Binder steps against GrpE from an actinomycete, one swap at a time

The target is the protein GrpE from an Actinomycetota bacterium.

Target sequence: MPLTDPTNTDVAPEEPVVPADEAGAPGPEGVDQTNDDLARVSAERDDYLDQLQRARADFDNYRKRVERESPMLAVAGVRDLVGELLPVLDNLERALEALVATDDEGAHGIVAGVDMVRQQLGALLVGRGVQEIPAHGEAFDPTVHEAVQSVPSPDHPEGTVVAVVERGYRMSDAVIRPARVVVSQGGGTR

Starting binder: KREKIKKIVLELLLESKHEVLKAYERYRKELEGEDSEEGRIIREIFRLLDEGFSKLIKAVEKW

Predicted starting complex, target first:
Amino acid sequence: MPLTDPTNTDVAPEEPVVPADEAGAPGPEGVDQTNDDLARVSAERDDYLDQLQRARADFDNYRKRVERESPMLAVAGVRDLVGELLPVLDNLERALEALVATDDEGAHGIVAGVDMVRQQLGALLVGRGVQEIPAHGEAFDPTVHEAVQSVPSPDHPEGTVVAVVERGYRMSDAVIRPARVVVSQGGGTR
Amino acid sequence: KREKIKKIVLELLLESKHEVLKAYERYRKELEGEDSEEGRIIREIFRLLDEGFSKLIKAVEKW
Repeated sequence: MPLTDPTNTDVAPEEPVVPADEAGAPGPEGVDQTNDDLARVSAERDDYLDQLQRARADFDNYRKRVERESPMLAVAGVRDLVGELLPVLDNLERALEALVATDDEGAHGIVAGVDMVRQQLGALLVGRGVQEIPAHGEAFDPTVHEAVQSVPSPDHPEGTVVAVVERGYRMSDAVIRPARVVVSQGGGTR
Repeated sequence: KREKIKKIVLELLLESKHEVLKAYERYRKELEGEDSEEGRIIREIFRLLDEGFSKLIKAVEKW
């Protein structure tokens, strides 16, 4: 059971309640009502994402102020935070790919929830000047790419990136993480 | 199959929850005074991320 303290007595204080009734916190352990649970979970998700968006904006504003006043402190904290959150973004993208591949209508709410968290995290990173390193279809560039494998590829010249294993990112003038890629050997058959 | 994808997605979400905790712990070591404005904002962001992953994990488990 979640340890969240519902000190507010309203599940959706001023949010428009979806057609589902706002009543019905679920019972203790074990889910007794699936329809009421789904409506409550949806409202809680929307409120959670709104909170996350506001916290992100507060952090961005604080970091901008610190960057003006104490640039040395801002640089250390920002780069570490960005670098540590990239694996989370990677996993959210992998989860979305797996969920979409099921083509299961029962997963649509989960897909939406995962995608919204991914979008908020991604927006946080972009707001800090993070850019994805172009990779697929590009010429291999060892300053921003790391080749982890090379394969014969009949449709691509030698040295072309034909697959991205892990997305790379840079922040203004610094590579945070290189793109890890598969590079064409040519190999010469079409 | 749904059960195979469900397992994969749960593993990714659990790993993500773990990575969020690791990121917070490393960042916290660089903060002085946990009552600072920066520390409060960072704790709130990581709390919300951890809570979000917990909610998503539960949703996938019920799927």

Every structure and every change in binding described here came out of a computer model; nothing was measured at the bench.

The first step was L56M, in the binder's second helix. Computed binding went down, so L56 stayed. The leucine had sat against G113 and V114 of the target. The methionine kept V114, gave up G113 and reached L92 and V117, while the whole binder shifted in its predicted pose. Both side chains are greasy and similar in size, and the new one touched more residues, so the contacts don't explain the loss.

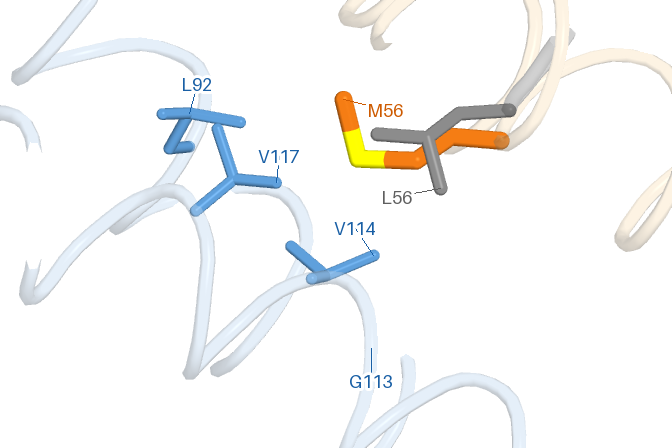
Close-up of L56M, with the old side chain in gray, the new one in orange and the target's L92, G113, V114 and V117 in blue. Each close-up shows one of several predicted models, with close polar atoms joined by dashes; the text follows the consensus of the predictions, so the two can differ.

Next came I5L, near the start of the binder's first helix. The modelled interaction got weaker, and I5 was kept. The isoleucine had rested on A98 and T102 of the target. Leucine held both and added L99, and the binder's W63 picked up a side-chain hydrogen bond to the backbone of G106. On paper that is a gain, so the contact list gives no reason for the drop.

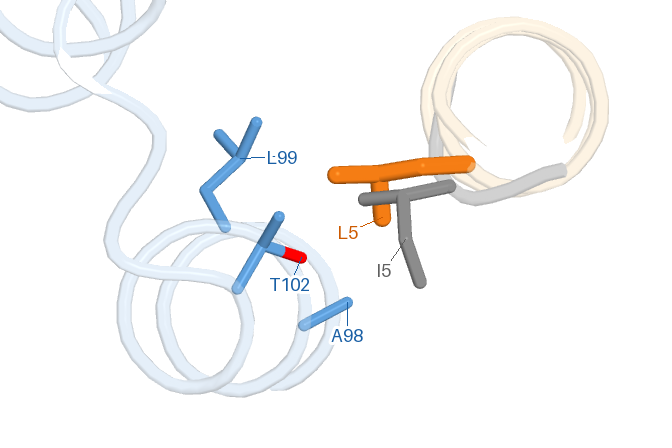
Close-up of I5L, with the target's A98, L99 and T102.

The third step was V20N, midway along helix 1. Computed binding went down, and the running best was unchanged. V20 had lain against the target's V88, one hydrophobic side chain on another. N20 made only faint contact with V88 and L85. The likely reason is polarity: an amide gains little from greasy neighbors like these.

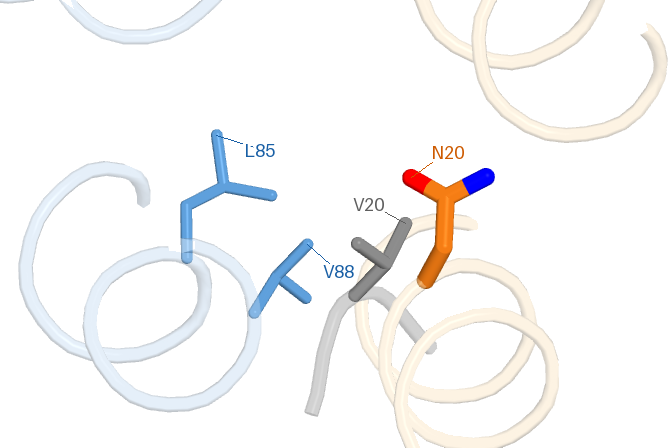
Close-up of V20N, with the target's L85 and V88.

One position earlier in the same helix, E19D was the next swap. It left predicted binding about where it was, so E19 stayed. The glutamate had been near the target's E84, two negative charges close together. The shorter aspartate no longer had that clash listed and instead lightly touched P87, V88 and N91, in a shifted pose. Easing a repulsion might have been expected to help, but any benefit was too small to show.

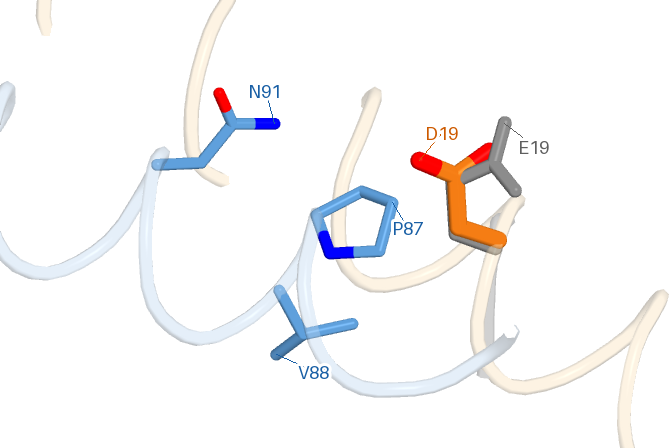
Close-up of E19D, with the old binder laid onto the new pose and the target's P87, V88 and N91.

Then came I42R, in helix 2. The modelled interaction weakened, and the isoleucine was retained. I42 had been in contact with the target's F59. R42 lost that and had only a slight touch on V78, although the binder's Y27 gained a side-chain hydrogen bond to the backbone of L81. A plausible reading is that a long, charged side chain was a poor replacement for a hydrophobic one, having found no acidic partner here.

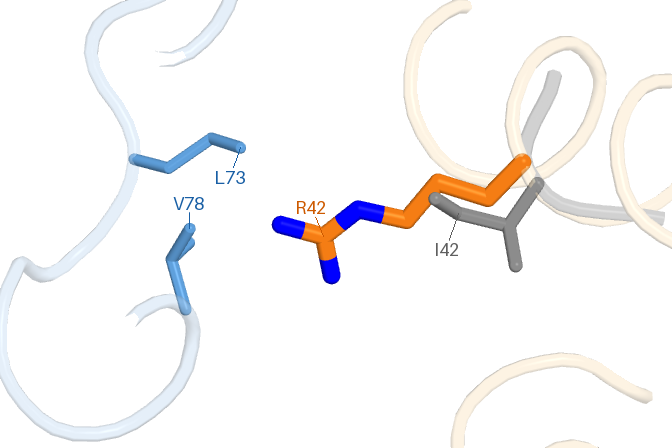
Close-up of I42R, with the old binder laid onto the new pose and the target's L73 and V78.

The next step returned to position 5 with I5T. Computed binding went up, and T5 was carried forward into the running best. Threonine touched A98, L99 and T102, the same three residues that leucine had reached. The pose also shifted, and contacts appeared elsewhere: V9 with A95, R26 with D80 and F53 with V117. Threonine is smaller and more polar than isoleucine or leucine, which may suit this spot, but the local contacts alone can't separate it from the leucine that did worse.

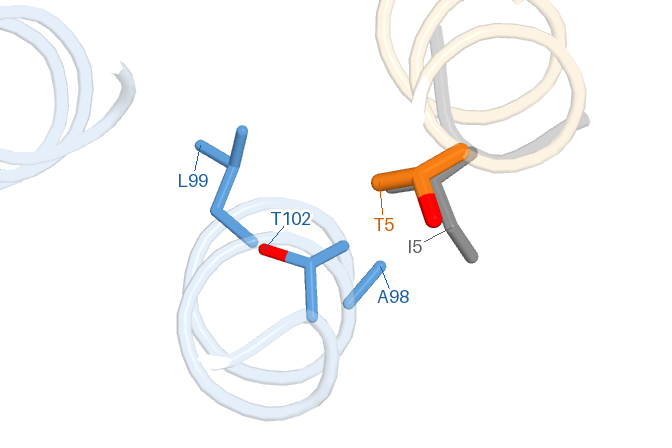
Close-up of I5T, with the target's A98, L99 and T102.

With T5 in place, E38F was tried in helix 2. Predicted binding fell, and E38 stayed. In the running best, that glutamate had a hydrogen bond to the target's Y62 and a salt bridge with R128. Phenylalanine still lay against Y62 but could form neither polar link. The pose moved, W63 gained G106, and three other contacts were lost: R26 with D80, I45 with L124 and E51 with Y48. Losing the negative charge opposite R128 is the most likely cost.

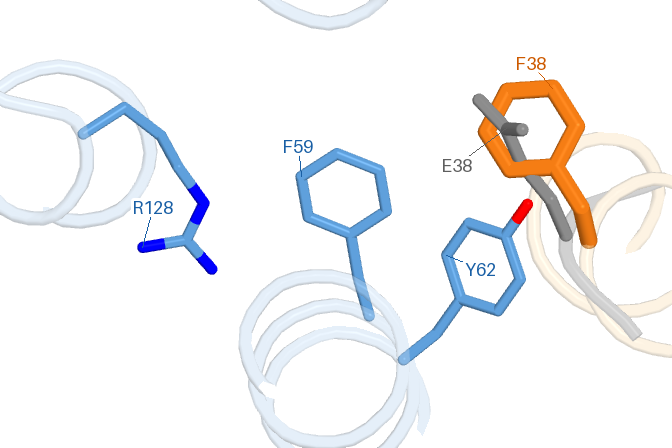
Close-up of E38F, with the target's F59, Y62 and R128.

A59F followed, near the end of helix 2. The modelled interaction became weaker, so the alanine was kept. A59 had only grazed T4, T7 and I110 of the target. The phenylalanine made fuller contact with G109 and I110, and W63 gained G106, but the pose shifted and R47 lost its hydrogen bond to Q51. The added bulk may have cost more in the overall fit than it earned locally.

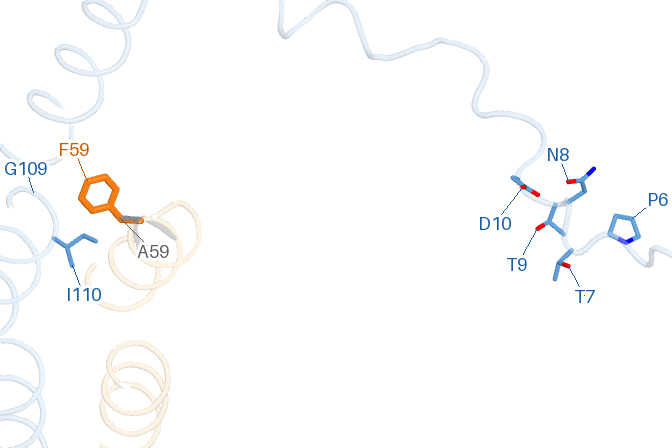
Close-up of A59F, with the target's P6, T7, N8, T9, D10, G109 and I110.

I41A, in the first half of helix 2, came next. Predicted binding barely moved, and I41 remained. The isoleucine had touched D58, F59 and Y62, while the alanine had no lasting contact with the target. The pose shifted too, R47 lost its hydrogen bond to Q51, and L48 lost its contacts with Y48, including a backbone hydrogen bond. So much contact vanished for so little change that the isoleucine's old contacts were probably worth little in the model.

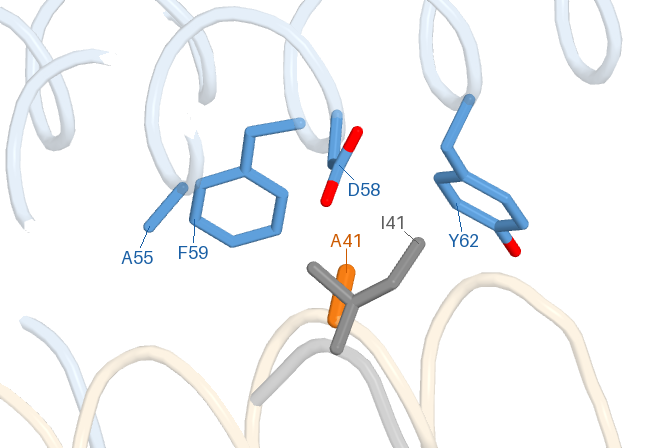
Close-up of I41A, with the target's A55, D58, F59 and Y62.

The next swap was E61N, close to the binder's C-terminal end. Computed binding was about the same, and E61 stayed. Neither side chain had a steady contact with the target, which fits the flat result. The one listed difference was the loss of R26's contact with D80.

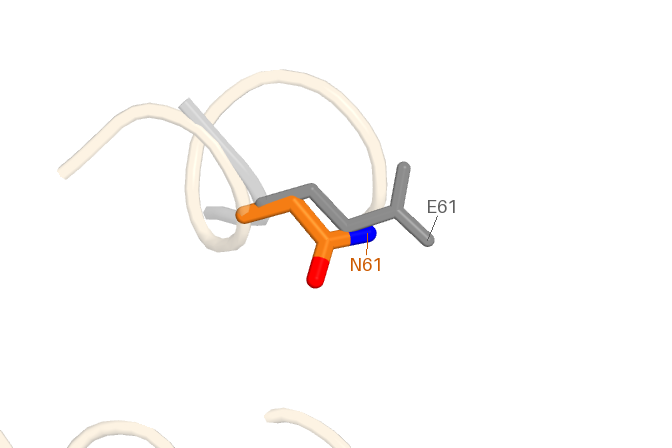
Close-up of E61N, where no target residue is close enough to be drawn.

L12N went into the middle of helix 1. Computed binding dropped by a large margin, and L12 was kept. The leucine had covered N91, R94 and A95 of the target; the asparagine held on to N91 alone. The pose shifted, and W63's new contact with G106 did not make up for it. The probable reason is the loss of a greasy side chain from a spot where it covered several neighbors.

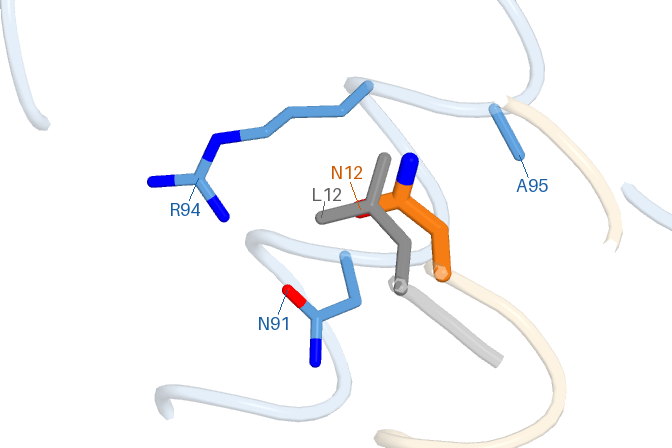
Close-up of L12N, with the target's N91, R94 and A95.

K58I, late in helix 2, was the following step. Predicted binding held roughly level, so K58 stayed. Neither lysine nor isoleucine had a steady contact with the target. The pose did shift: E38 lost its salt bridge with R128, E51 lost Y48 and F53 lost V117, while W63 gained G106. Those losses look unfavorable, and the contacts don't show what balanced them.

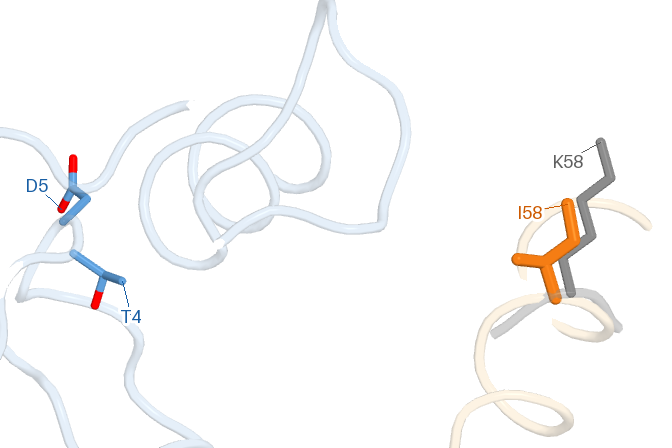
Close-up of K58I, with the target's T4 and D5.

Position 41 came up again with I41W. Computed binding went up by a large margin, and W41 joined T5 in the running best. The isoleucine had been on D58, F59 and Y62. In a shifted pose, the tryptophan lay against V78, L124, L125 and R128, and its side chain hydrogen-bonded to the backbone of L124. Elsewhere, T5 exchanged its packing on T102 for a hydrogen bond, S16 reached V88, and R26 gained M72 but lost both its contact and its salt bridge with D80. A large aromatic side chain that can also hydrogen-bond seems well suited to this mostly greasy patch, though the shift in pose may have contributed.

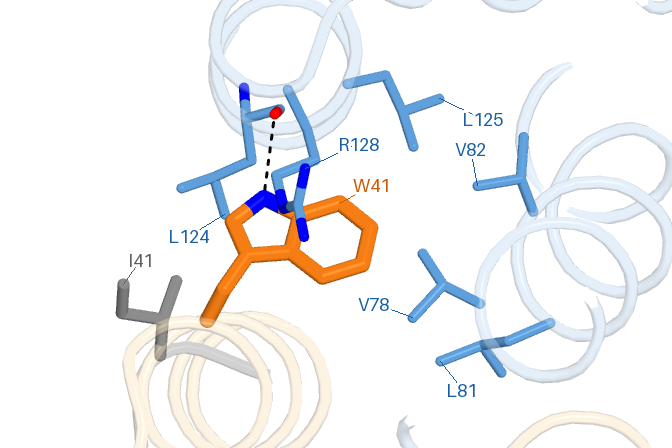
Close-up of I41W, with the old binder laid onto the new pose and the target's V78, L81, V82, L124, L125 and R128.

L56Q then revisited position 56. The modelled interaction was essentially unchanged, and L56 stayed. The leucine had touched G113, V114 and V117; glutamine kept the first two. T5 went back from its hydrogen bond to packing on T102, R26 lost M72 and W63 lost T102. Glutamine is polar but still long, which may be why it could cover most of the same ground.

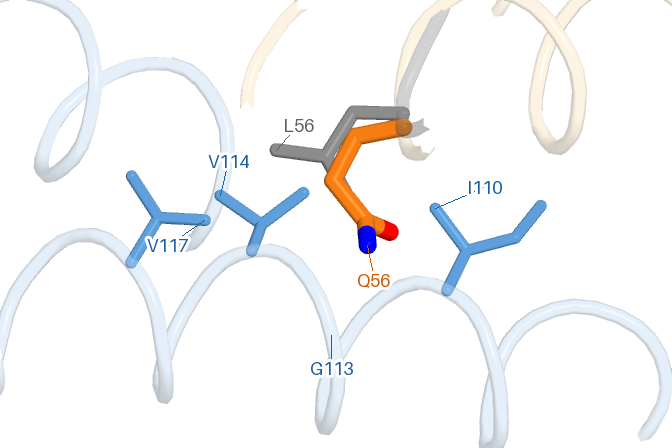
Close-up of L56Q, with the target's I110, G113, V114 and V117.

L48S, in the middle of helix 2, was the last step. Predicted binding went down, and L48 was retained. The leucine had rested on Q120 and L121, whereas the serine only brushed Q120. F53 gained V117, but R26 and Y27 both lost M72. Serine is small and polar, so it probably left this stretch of the target poorly covered.

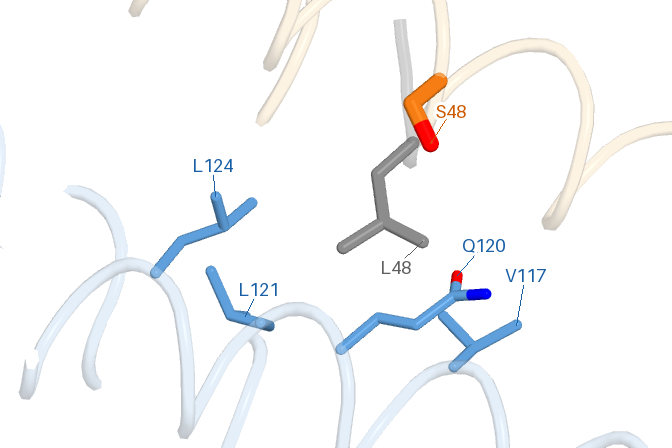
Close-up of L48S, with the target's V117, Q120, L121 and L124.

The overall best is therefore the starting binder with two swaps, I5T/I41W, and its predicted binding is far stronger than the start's.

Final binder: KREKTKKIVLELLLESKHEVLKAYERYRKELEGEDSEEGRWIREIFRLLDEGFSKLIKAVEKW

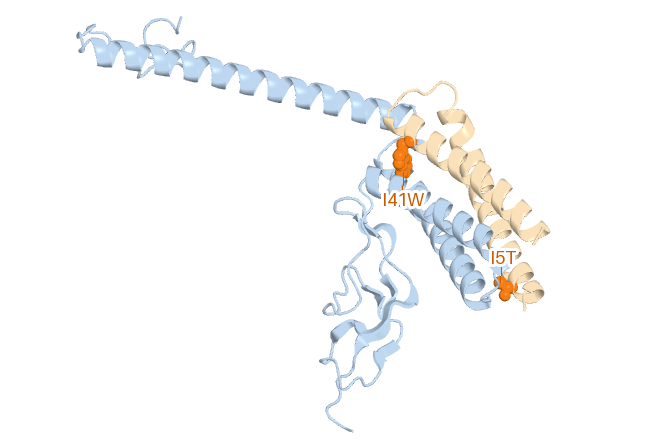
The whole final complex, with the target in pale blue, the binder in pale orange and the side chains that differ from the start as orange spheres.

What does this target want from a binder? The predictions favor greasy side chains along its helices. Position 12 should stay leucine, beside N91, R94 and A95, since asparagine there was the costliest swap. V20 against V88 and L48 against Q120 and L121 also favor hydrophobic residues over the small or polar ones tried. At position 42, isoleucine did better than arginine.

Position 41 favors tryptophan, over V78, L124, L125 and R128; isoleucine and alanine were about equal there. Position 5 favors threonine, near A98, L99 and T102, over isoleucine and leucine, for reasons the contacts leave open. Position 38 favors an acid that can pair with R128, and position 59 favors a small residue over a bulky ring.

Position 56 is less clear: methionine did worse than leucine, while glutamine, tried later in a different background, came out even. Positions 19, 58 and 61 tolerated the one swap each received. The things to avoid are polar or charged side chains facing the greasy patches, and extra bulk where the fit is already close. Other contacts in the final model, such as R2 with D104, R26 with E84 and W63 around A107 and I110, look useful but were never tested by a swap.